The target was a bacterial OB-fold domain-containing protein from Termititenax.

Target sequence: MKYTGLLILFFLTLTGCQPDRAKVVRLPELTLPAPQKISDLDKNYQRYHKNSTLIQVQGKIVYQSKALGDWAYIEDDTGMALISLVGVSPNLALPSNKVGSIITVEGRISPDDTVINEYLIVPTTYKLG

Starting nanobody, numbered sequentially along the chain: QVQLQESGGGLVQAGGSLRLSCAASGRTDNLVEMGWFRQAPGKEREFVTAIILSGGSTNYADSVKGRFTISRDNAKNTAYLQMNSLKPEDTAVYYCAGAVASPKPGQVPTRYWGQGTQVTVSS

Folding the sequences together gives this model.
């Protein structure tokens, strides 16, 4: 059996080159040693915003954006908060179907009076699992 | 697009109980969270509690933990606030809030307000 389908080899080569872009993007490492409780953020979010304090929280994803993975609600034993990836790199978007998963999020506080918590957590990175 | 109507407010003695209801109507298919805020005379409106409708996860302000319970009935698009062990400091107008998810990328859920219901706790 011989086929000299140059077109077939050309397609396979082109297809193989595109996955490299997904592998170039790795999430930055977590830099803080331990998570804070969401209740601490609820009490201190204005100060954390004023000081641009880097925070870390860990919780269960309890609701997730159905569109682009650009926000989620997370819950720990003290409360829940909204994380927002709006305006960040697409490579930081949350994978779909992660409700129930544990996530550790590092980021900064952005006050927002259009959301129930009156603030968003804006990740600089995260780790699933 | 979403209308929220509170009910169940009134006058109650300290130590008593009261149950508030908030019924959502209109375009409720993207309603993801409901909650309660309150505003006492001369004070800023403050968060009380919220619930994620799809899984029932809850959040409470420290001042009401252990005394207040939020719940929901998804078939009725209604949230309830059971308030026990009421104190005069709980006197306020209680506002229902609902958060509606946008199908468009780049938008977090948007909060809508009810009209409020008065709760007065007397000594």
């Amino acid at each position: 059996m011989k086929y000299t389908g140059l077109l077939i080899l050309f397609f396979l080569t082109l297809t193989g080159c595109q996955p490299d872009r997904a592998k170039v993007v790795r999430l930055p490492e977590l830099t803080l040693p331990a998570p804070q409780k969401i209740s601490d953020l609820d009490k201190n979010y204005q100060r954390y915003h004023k000081n641009s304090t880097l925070i870390q929280v860990q919780g269960k994803i309890v609701y997730q954006s159905k569109a682009l993975g650009d926000w989620a609600y997370i819950e720990d034993d003290t409360g829940m908060a909204l994380i927002s990836l709006v305006g960040v790199s697409p490579n930081l978007a949350l994978p779909s179907n992660k409700v129930g998963s544990i996530i550790t999020v590092e980021g900064r506080i952005s006050p927002d009076d259009t959301v129930i918590n009156e603030y968003l957590i804006v990740p600089t990175t995260y780790k699933l699992g | 697009q979403v209308q929220l109507q509170e009910s169940g407010g009134g006058l109650v003695q300290a130590g008593g109980s009261l149950r508030l209801s908030c019924a959502a109507s209109g375009r409720t298919d993207n309603l993801v969270e409901m909650g309660w805020f309150r505003q006492a005379p001369g004070k800023e409106r403050e968060f009380v509690t919220a619930i994620i409708l799809s899984g029932g996860s809850t959040n409470y302000a420290d001042s009401v933990k252990g005394r207040f319970t939020i719940s929901r009935d998804n078939a009725k698009n209604t949230a309830y606030l059971q308030m026990n062990s009421l104190k005069p400091e709980d006197t306020a107008v209680y506002y229902c809030a609902g958060a509606v998810a946008s199908p468009k990328p780049g938008q977090v859920p948007t909060r809508y307000w009810g009209q409020g219901t008065q709760v007065t706790v007397s000594s």

All structures and outcomes described here were computed, not measured in experiments.

## Round 1: Val32Met, Asn59Tyr and Gly106Arg

In the starting nanobody, Val32 in CDR1 rested on target Tyr63, Asn59 in CDR2 lay against target Gly79 and Met80, and Gly106 in CDR3 made a backbone hydrogen bond to target Asp70. The binder bearing all three edits was predicted to stick less well than the start, which remained the current lead.

No reliable binding pose emerged. Each edit added bulk at a contact, so crowding was plausible, but none could be singled out.

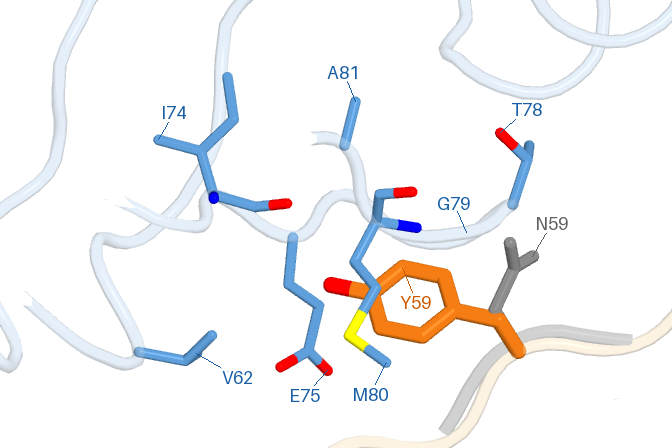
Asn59Tyr laid onto the earlier pose near target Gly79 and Met80, with the old side chain gray, the new one orange and target residues blue. The close-ups each come from a single predicted structure, whose polar contacts are dashed; some don't hold up in repeat predictions, and the text doesn't count them.

## Round 2: Ser57Tyr and Gln107Gly

Ser57 in CDR2 touched target Val62 and hydrogen-bonded to target Glu75, while Gln107 in CDR3 made a backbone hydrogen bond to target Trp71. With these edits, predicted binding went down.

The variant could not be placed confidently. Tyrosine may have been too long to replace serine's hydrogen bond, or glycine may have loosened CDR3.

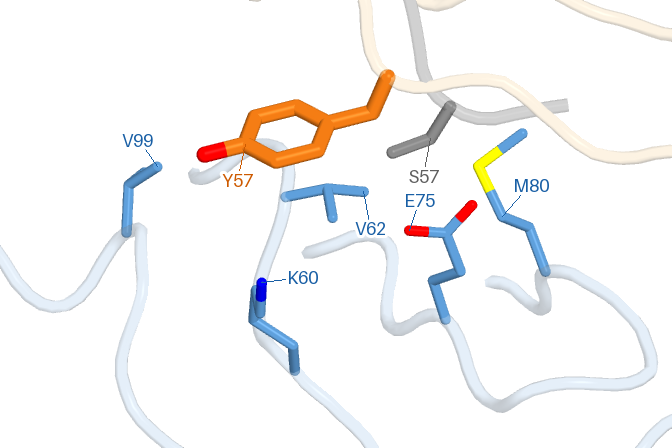
Ser57Tyr beside target Lys60, Val62 and Glu75.

## Round 3: Ile51Val and Val108Trp

Ile51 in CDR2 only grazed target Met80, whereas Val108 in CDR3 nestled among target Trp71, Leu82 and Leu120. The computed result was a probable loss in affinity.

The pose was uncertain. Tryptophan could have overfilled a hydrophobic patch suited to valine, although its effect was not separated from that of Ile51Val.

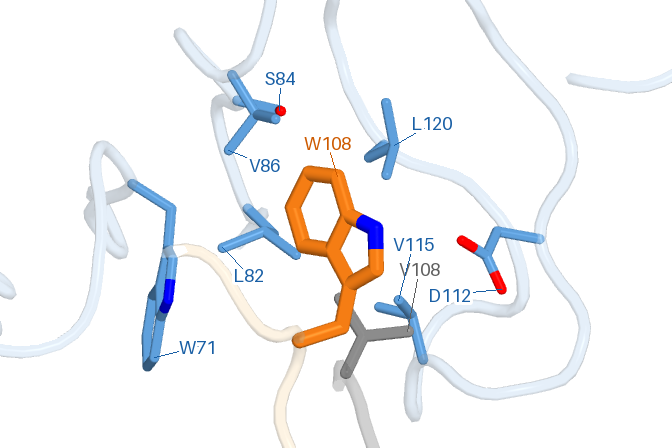
Val108Trp among target Trp71, Leu82 and Leu120.

## Round 4: Ser57Asp and Val108Pro

These edits replaced the serine bonded to target Glu75 and the valine seated on target Trp71, Leu82 and Leu120. The predicted call was worse than the current lead.

No dependable complex resulted. Aspartate might have been repelled by the target's glutamate, and proline might have distorted the CDR3 backbone.

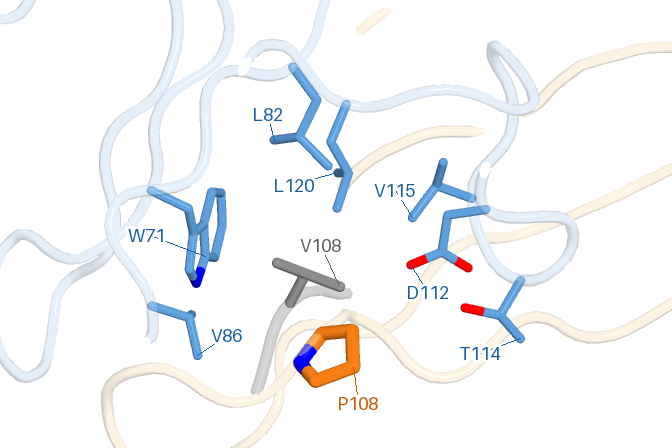
Val108Pro laid onto the earlier pose near target Trp71, Leu82 and Leu120.

## Round 5: Ser57Trp and Arg111Met

Binder Ser57 met target Val62 and Glu75. Arg111 in CDR3 lay along the target loop from Asp113 to Ile116, hydrogen-bonding to its backbone and forming a salt bridge with target Glu118. By prediction, the pair of edits likely made a looser binder.

Its placement was unresolved. Methionine lacks arginine's charge and side-chain hydrogen-bond donors, and tryptophan is far larger than serine, so either could have hurt.

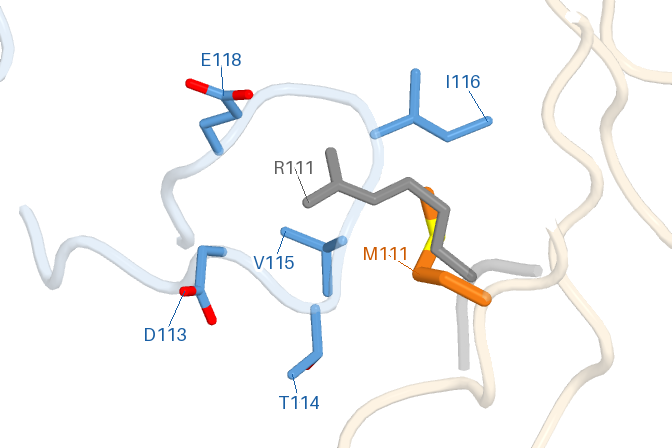
Arg111Met laid onto the earlier pose beside target Asp113 to Ile116 and Glu118.

## Round 6: Arg111Tyr

This edit changed only the arginine, whose side chain bonded to the backbone of target Asp113 and Val115. Arg111Tyr was expected to weaken binding, leaving the starting design as the current lead.

Again there was no trustworthy pose, but this time one edit was responsible. A rigid, neutral ring probably could not reproduce arginine's hydrogen bonds along this acidic loop.

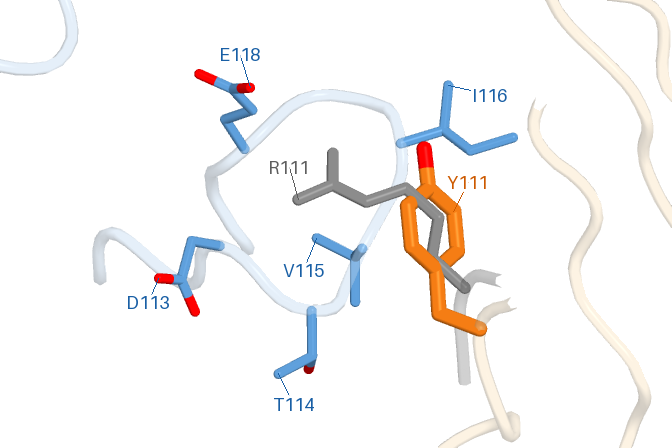
Arg111Tyr laid onto the earlier pose beside target Asp113, Val115 and Glu118.

## Round 7: Glu33Met

Glu33 in CDR1 pressed against target Tyr73 and Ile116 and hydrogen-bonded to the tyrosine. The binder bearing Glu33Met was predicted to stick far better, and it became the current lead.

Methionine kept both packing contacts without the hydrogen bond. Burying a charge means stripping away its water, and that cost had probably outweighed the value of glutamate's bond.

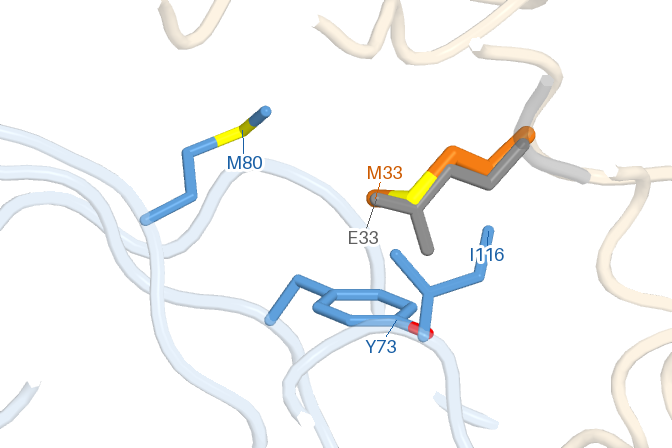
Glu33Met with target Tyr73, Met80 and Ile116.

## Round 8: Asn59Ser

Asn59 in CDR2 lay against target Gly79 and Met80. With serine there, predicted binding stayed about where it was, and the edit was not kept.

Serine touched the same residues, suggesting that this contact did not need the amide. Elsewhere, a salt bridge between framework Arg45 and target Glu118 disappeared without evident cost.

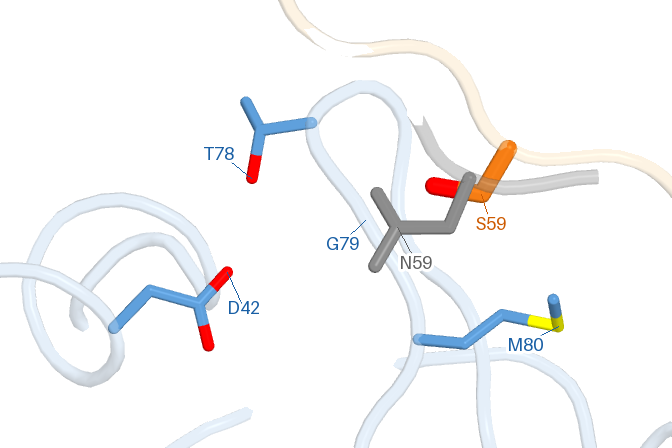
Asn59Ser near target Gly79 and Met80.

## Round 9: Met33Gln, Lys104Arg and Thr110Val

Binder Met33 sat on target Tyr73 and Ile116. In CDR3, Lys104 had no lasting target contact and Thr110 just brushed target Thr114. The computed result was a probable gain in affinity, and all three edits entered the current lead.

Gln33 kept the packing and hydrogen-bonded to target Tyr73 and Asn117, while Arg104 and Val110 added no contacts. Binder Phe37, Ser54 and Ala97 gained packing against target Glu118, Tyr63 and Ile116 respectively, and binder Arg45 and Arg111 lost their salt bridges to Glu118. Hydrogen bonding without a buried charge was an attractive explanation, but this round did not isolate the glutamine.

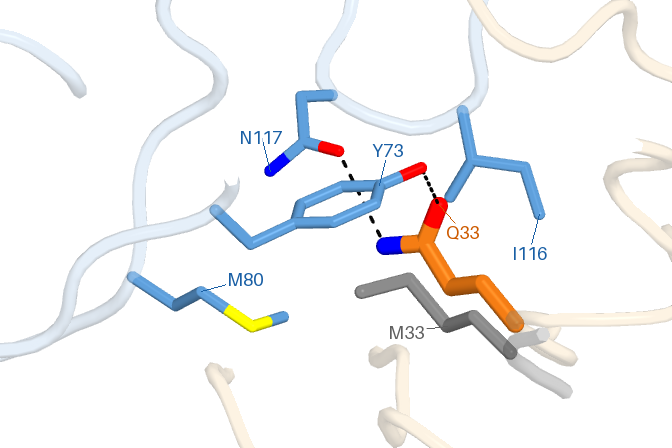
Met33Gln with target Tyr73, Ile116 and Asn117.

## Round 10: Ile52Arg, Gly98Asn and Gln107Ile

Ile52 in CDR2 leaned on target Tyr63, Tyr73 and Met80. In CDR3, Gly98 skimmed target Ile116 and Gln107 made its backbone bond to target Trp71. The predicted call was far worse.

No convincing pose was found. A charge among aromatic and hydrophobic side chains was a likely liability, though the CDR3 edits could also have contributed.

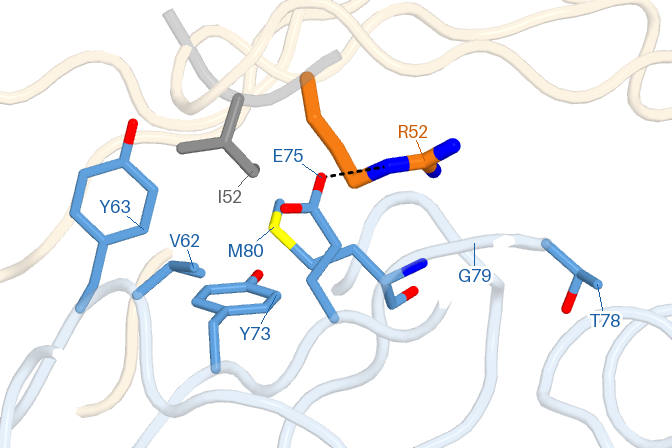
Ile52Arg near target Tyr63, Tyr73 and Met80.

## Round 11: Gln33Tyr, Ile52Leu and Ser57Leu

Binder Gln33 bonded to target Tyr73 and Asn117, Ile52 covered target Tyr63, Tyr73 and Met80, and Ser57 bonded to target Glu75. As modelled, these edits likely made a much looser binder than the current lead.

Its contacts could not be established. Replacing two hydrogen-bonding residues with bulkier ones may have spoiled the fit, as may leucine's different branching at position 52.

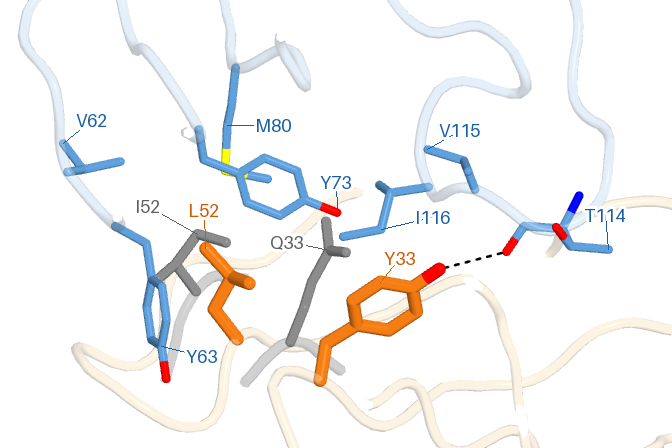
Gln33Tyr and Ile52Leu near target Tyr63, Tyr73, Met80 and Ile116.

## Round 12: Ser57Phe

Here the serine touching target Val62 and Glu75 was changed alone. Ser57Phe was expected to weaken binding greatly.

The ring reached target Lys60, Val62 and Val99, but the hydrogen bond to Glu75 was gone. Other contacts shifted: binder Arg111 regained its salt bridge, while binder Phe37 and Ala97 lost packing. The added hydrophobic surface apparently could not compensate for a small, well-placed hydroxyl.

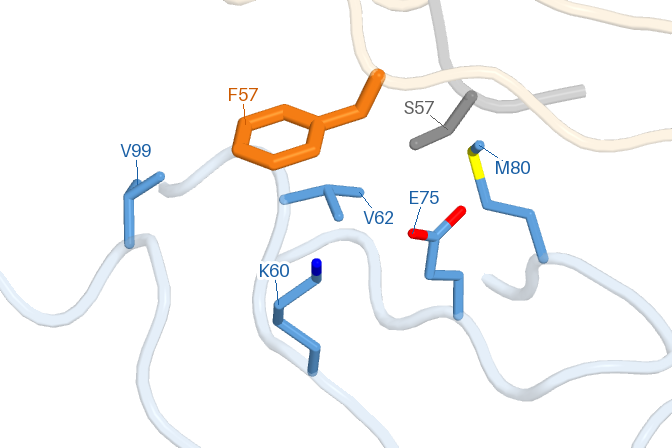
Ser57Phe with target Lys60, Val62, Glu75 and Val99.

## Round 13: Val32Met

Val32 in CDR1 rested on target Tyr63. The binder bearing Val32Met alone was predicted to stick far worse than the current lead.

Methionine reached target Trp71 and Tyr73 as well as Tyr63. Some contacts appeared elsewhere, but binder Ser57 lost its packing with target Val62, and binder Ala101 with target Trp71. The longer side chain may have nudged neighbouring loops out of position, so touching more residues did not mean fitting better.

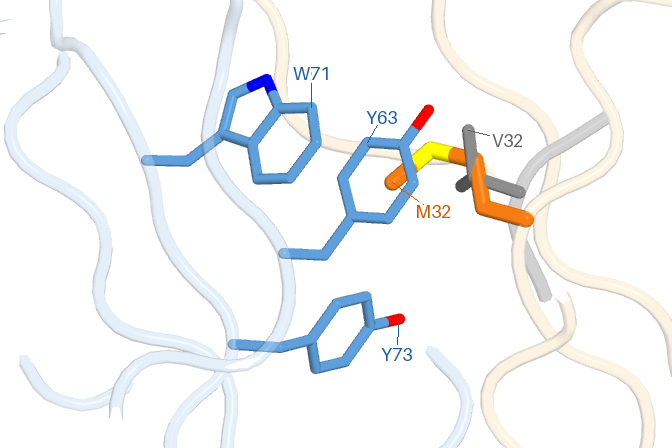
Val32Met with target Tyr63, Trp71 and Tyr73.

## Round 14: Ser57Arg and Ala101Pro

Binder Ser57 bonded to target Glu75, and Ala101 in CDR3 sat against target Trp71. With both edited, predicted binding went sharply down.

The complex had no well-defined arrangement. Although arginine can pair with glutamate, it may have been too long here, or proline may have strained the loop.

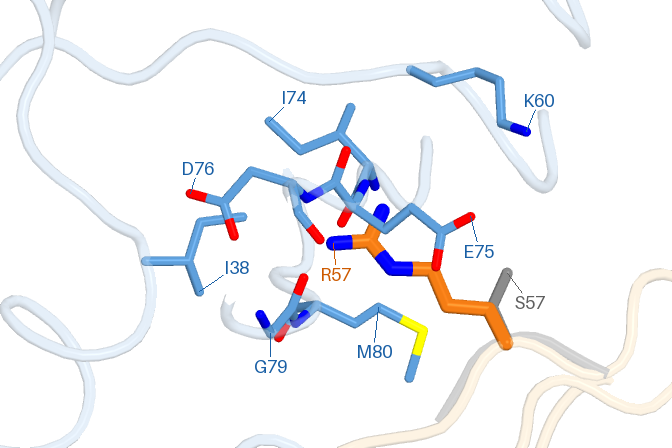
Ser57Arg laid onto the earlier pose near target Lys60, Glu75 and Asp76.

## Round 15: Ser54Ile and Ala99Met

Ser54 in CDR2 touched target Tyr63, and Ala99 in CDR3 touched target Ile116. The computed result was probably a large loss in affinity.

Both replacements kept those contacts, and Met99 added target Val115. However, binder Ala97, Val108 and Pro109 lost packing with target Ile116, Trp71 and Tyr73 respectively. Extra bulk at either position may have unseated CDR3.

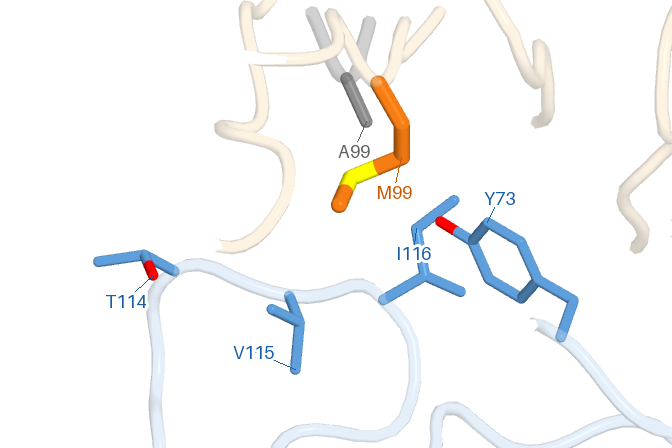
Ala99Met near target Tyr73, Val115 and Ile116.

## Round 16: Gly98Ile and Gln107Ala

Binder Gly98 lightly touched target Ile116, and Gln107 made a backbone bond to target Trp71. The predicted call was far worse, so the design from round 9 remained the current lead.

No reliable pose was available to explain the result. Alanine can still make a backbone bond, which cast some suspicion on exchanging flexible glycine for bulky isoleucine, but neither edit was tested alone.

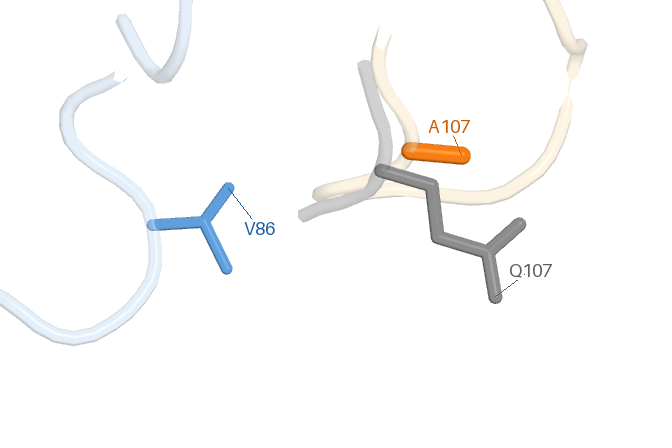
Gln107Ala near target Val86.

## Round 17: Pro103Glu and Pro105Lys

In CDR3, Pro103 made no consistent target contact, while Pro105 lay on target Ala67 and Leu68. By prediction, the edits likely made a tighter binder, and both joined the current lead.

Glu103 only grazed target Ala67, Lys105 brushed target Leu68 and Asp70, and binder Val108 gained contact with target Val115. These contacts did not clearly explain the gain. Removing the prolines may have let CDR3 settle, or lysine may have been attracted to the target's aspartate.

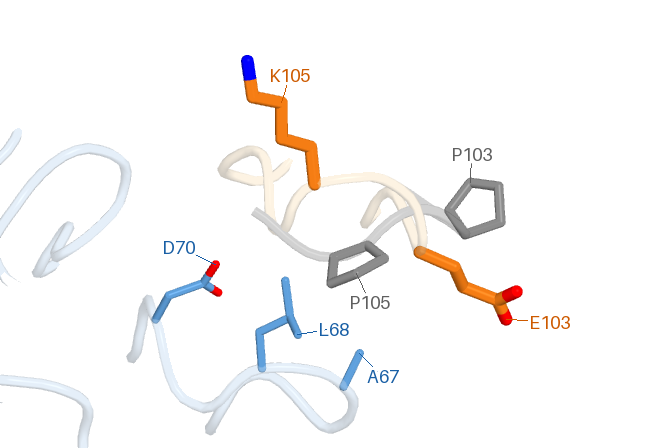
Pro103Glu and Pro105Lys near target Ala67, Leu68 and Asp70.

## Round 18: Gln33Met

Binder Gln33 lay against target Tyr73 and Ile116 and hydrogen-bonded to target Tyr73 and Asn117. Returning it to methionine was expected to weaken binding greatly, so glutamine stayed.

Methionine preserved the packing but lost both bonds. Binder Ser54 and Ala97 also lost contacts gained in round 9, although Arg111 recovered its salt bridge. This single edit supported the inference that position 33 was best served by an uncharged side chain able to hydrogen-bond.

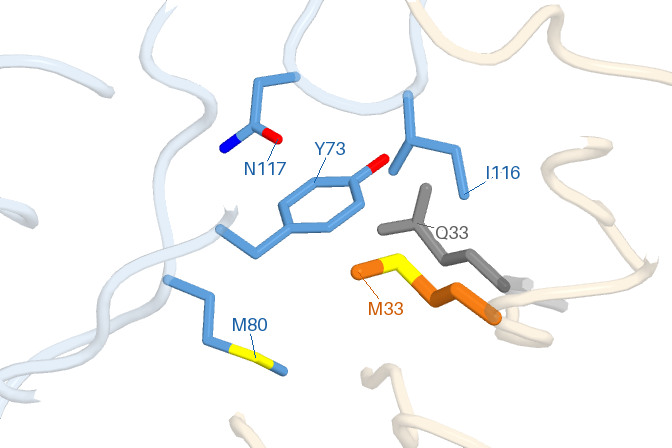
Gln33Met with target Tyr73, Ile116 and Asn117.

## The resulting design

The best design came from round 17 and carried Glu33Gln, Pro103Glu, Lys104Arg, Pro105Lys and Thr110Val. It was predicted to bind far better than the start, with a confidently modelled interface.

Final sequence: QVQLQESGGGLVQAGGSLRLSCAASGRTDNLVQMGWFRQAPGKEREFVTAIILSGGSTNYADSVKGRFTISRDNAKNTAYLQMNSLKPEDTAVYYCAGAVASERKGQVPVRYWGQGTQVTVSS

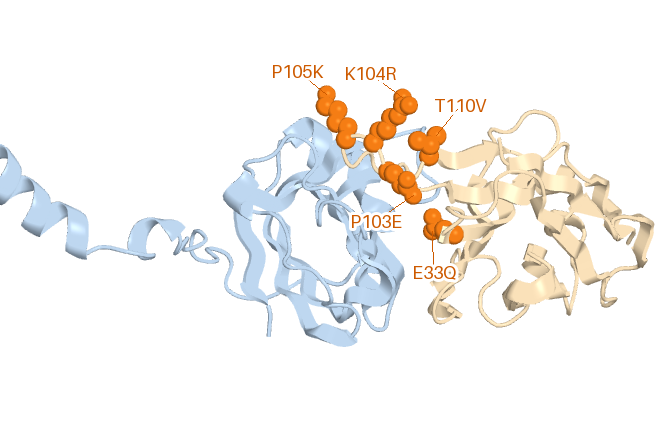
The final complex, with the target pale blue, the binder pale orange and side chains that differ from the start shown as orange spheres.

## What this target wanted

The predictions favored glutamine at binder position 33, facing target Tyr73, Ile116 and Asn117. Methionine did much better there than glutamate, and the neutral amide did better still. They also favored serine at 57 for its bond to target Glu75, and arginine at 111 along the target's Asp113 to Ile116 loop. Arginine's bonds to that backbone seemed more important than its salt bridge, which the best design lacked.

Binder Val32, Ile52, Ala101, Val108 and Pro109 covered the hydrophobic surface around target Tyr63, Trp71 and Tyr73, while binder Phe37, Ala97 and Ala99 surrounded target Ile116. The predictions favored keeping these nonpolar residues at their existing sizes. There was more freedom at binder positions 59, 103 to 105 and 110.

The changes to avoid, by prediction, were a negative charge at 33, a longer side chain at 32, a bulky ring at 57 and tyrosine at 111. Added bulk at 98, 99 or 108 and a charge at 52 also looked unfavorable, though these were tried only alongside other edits.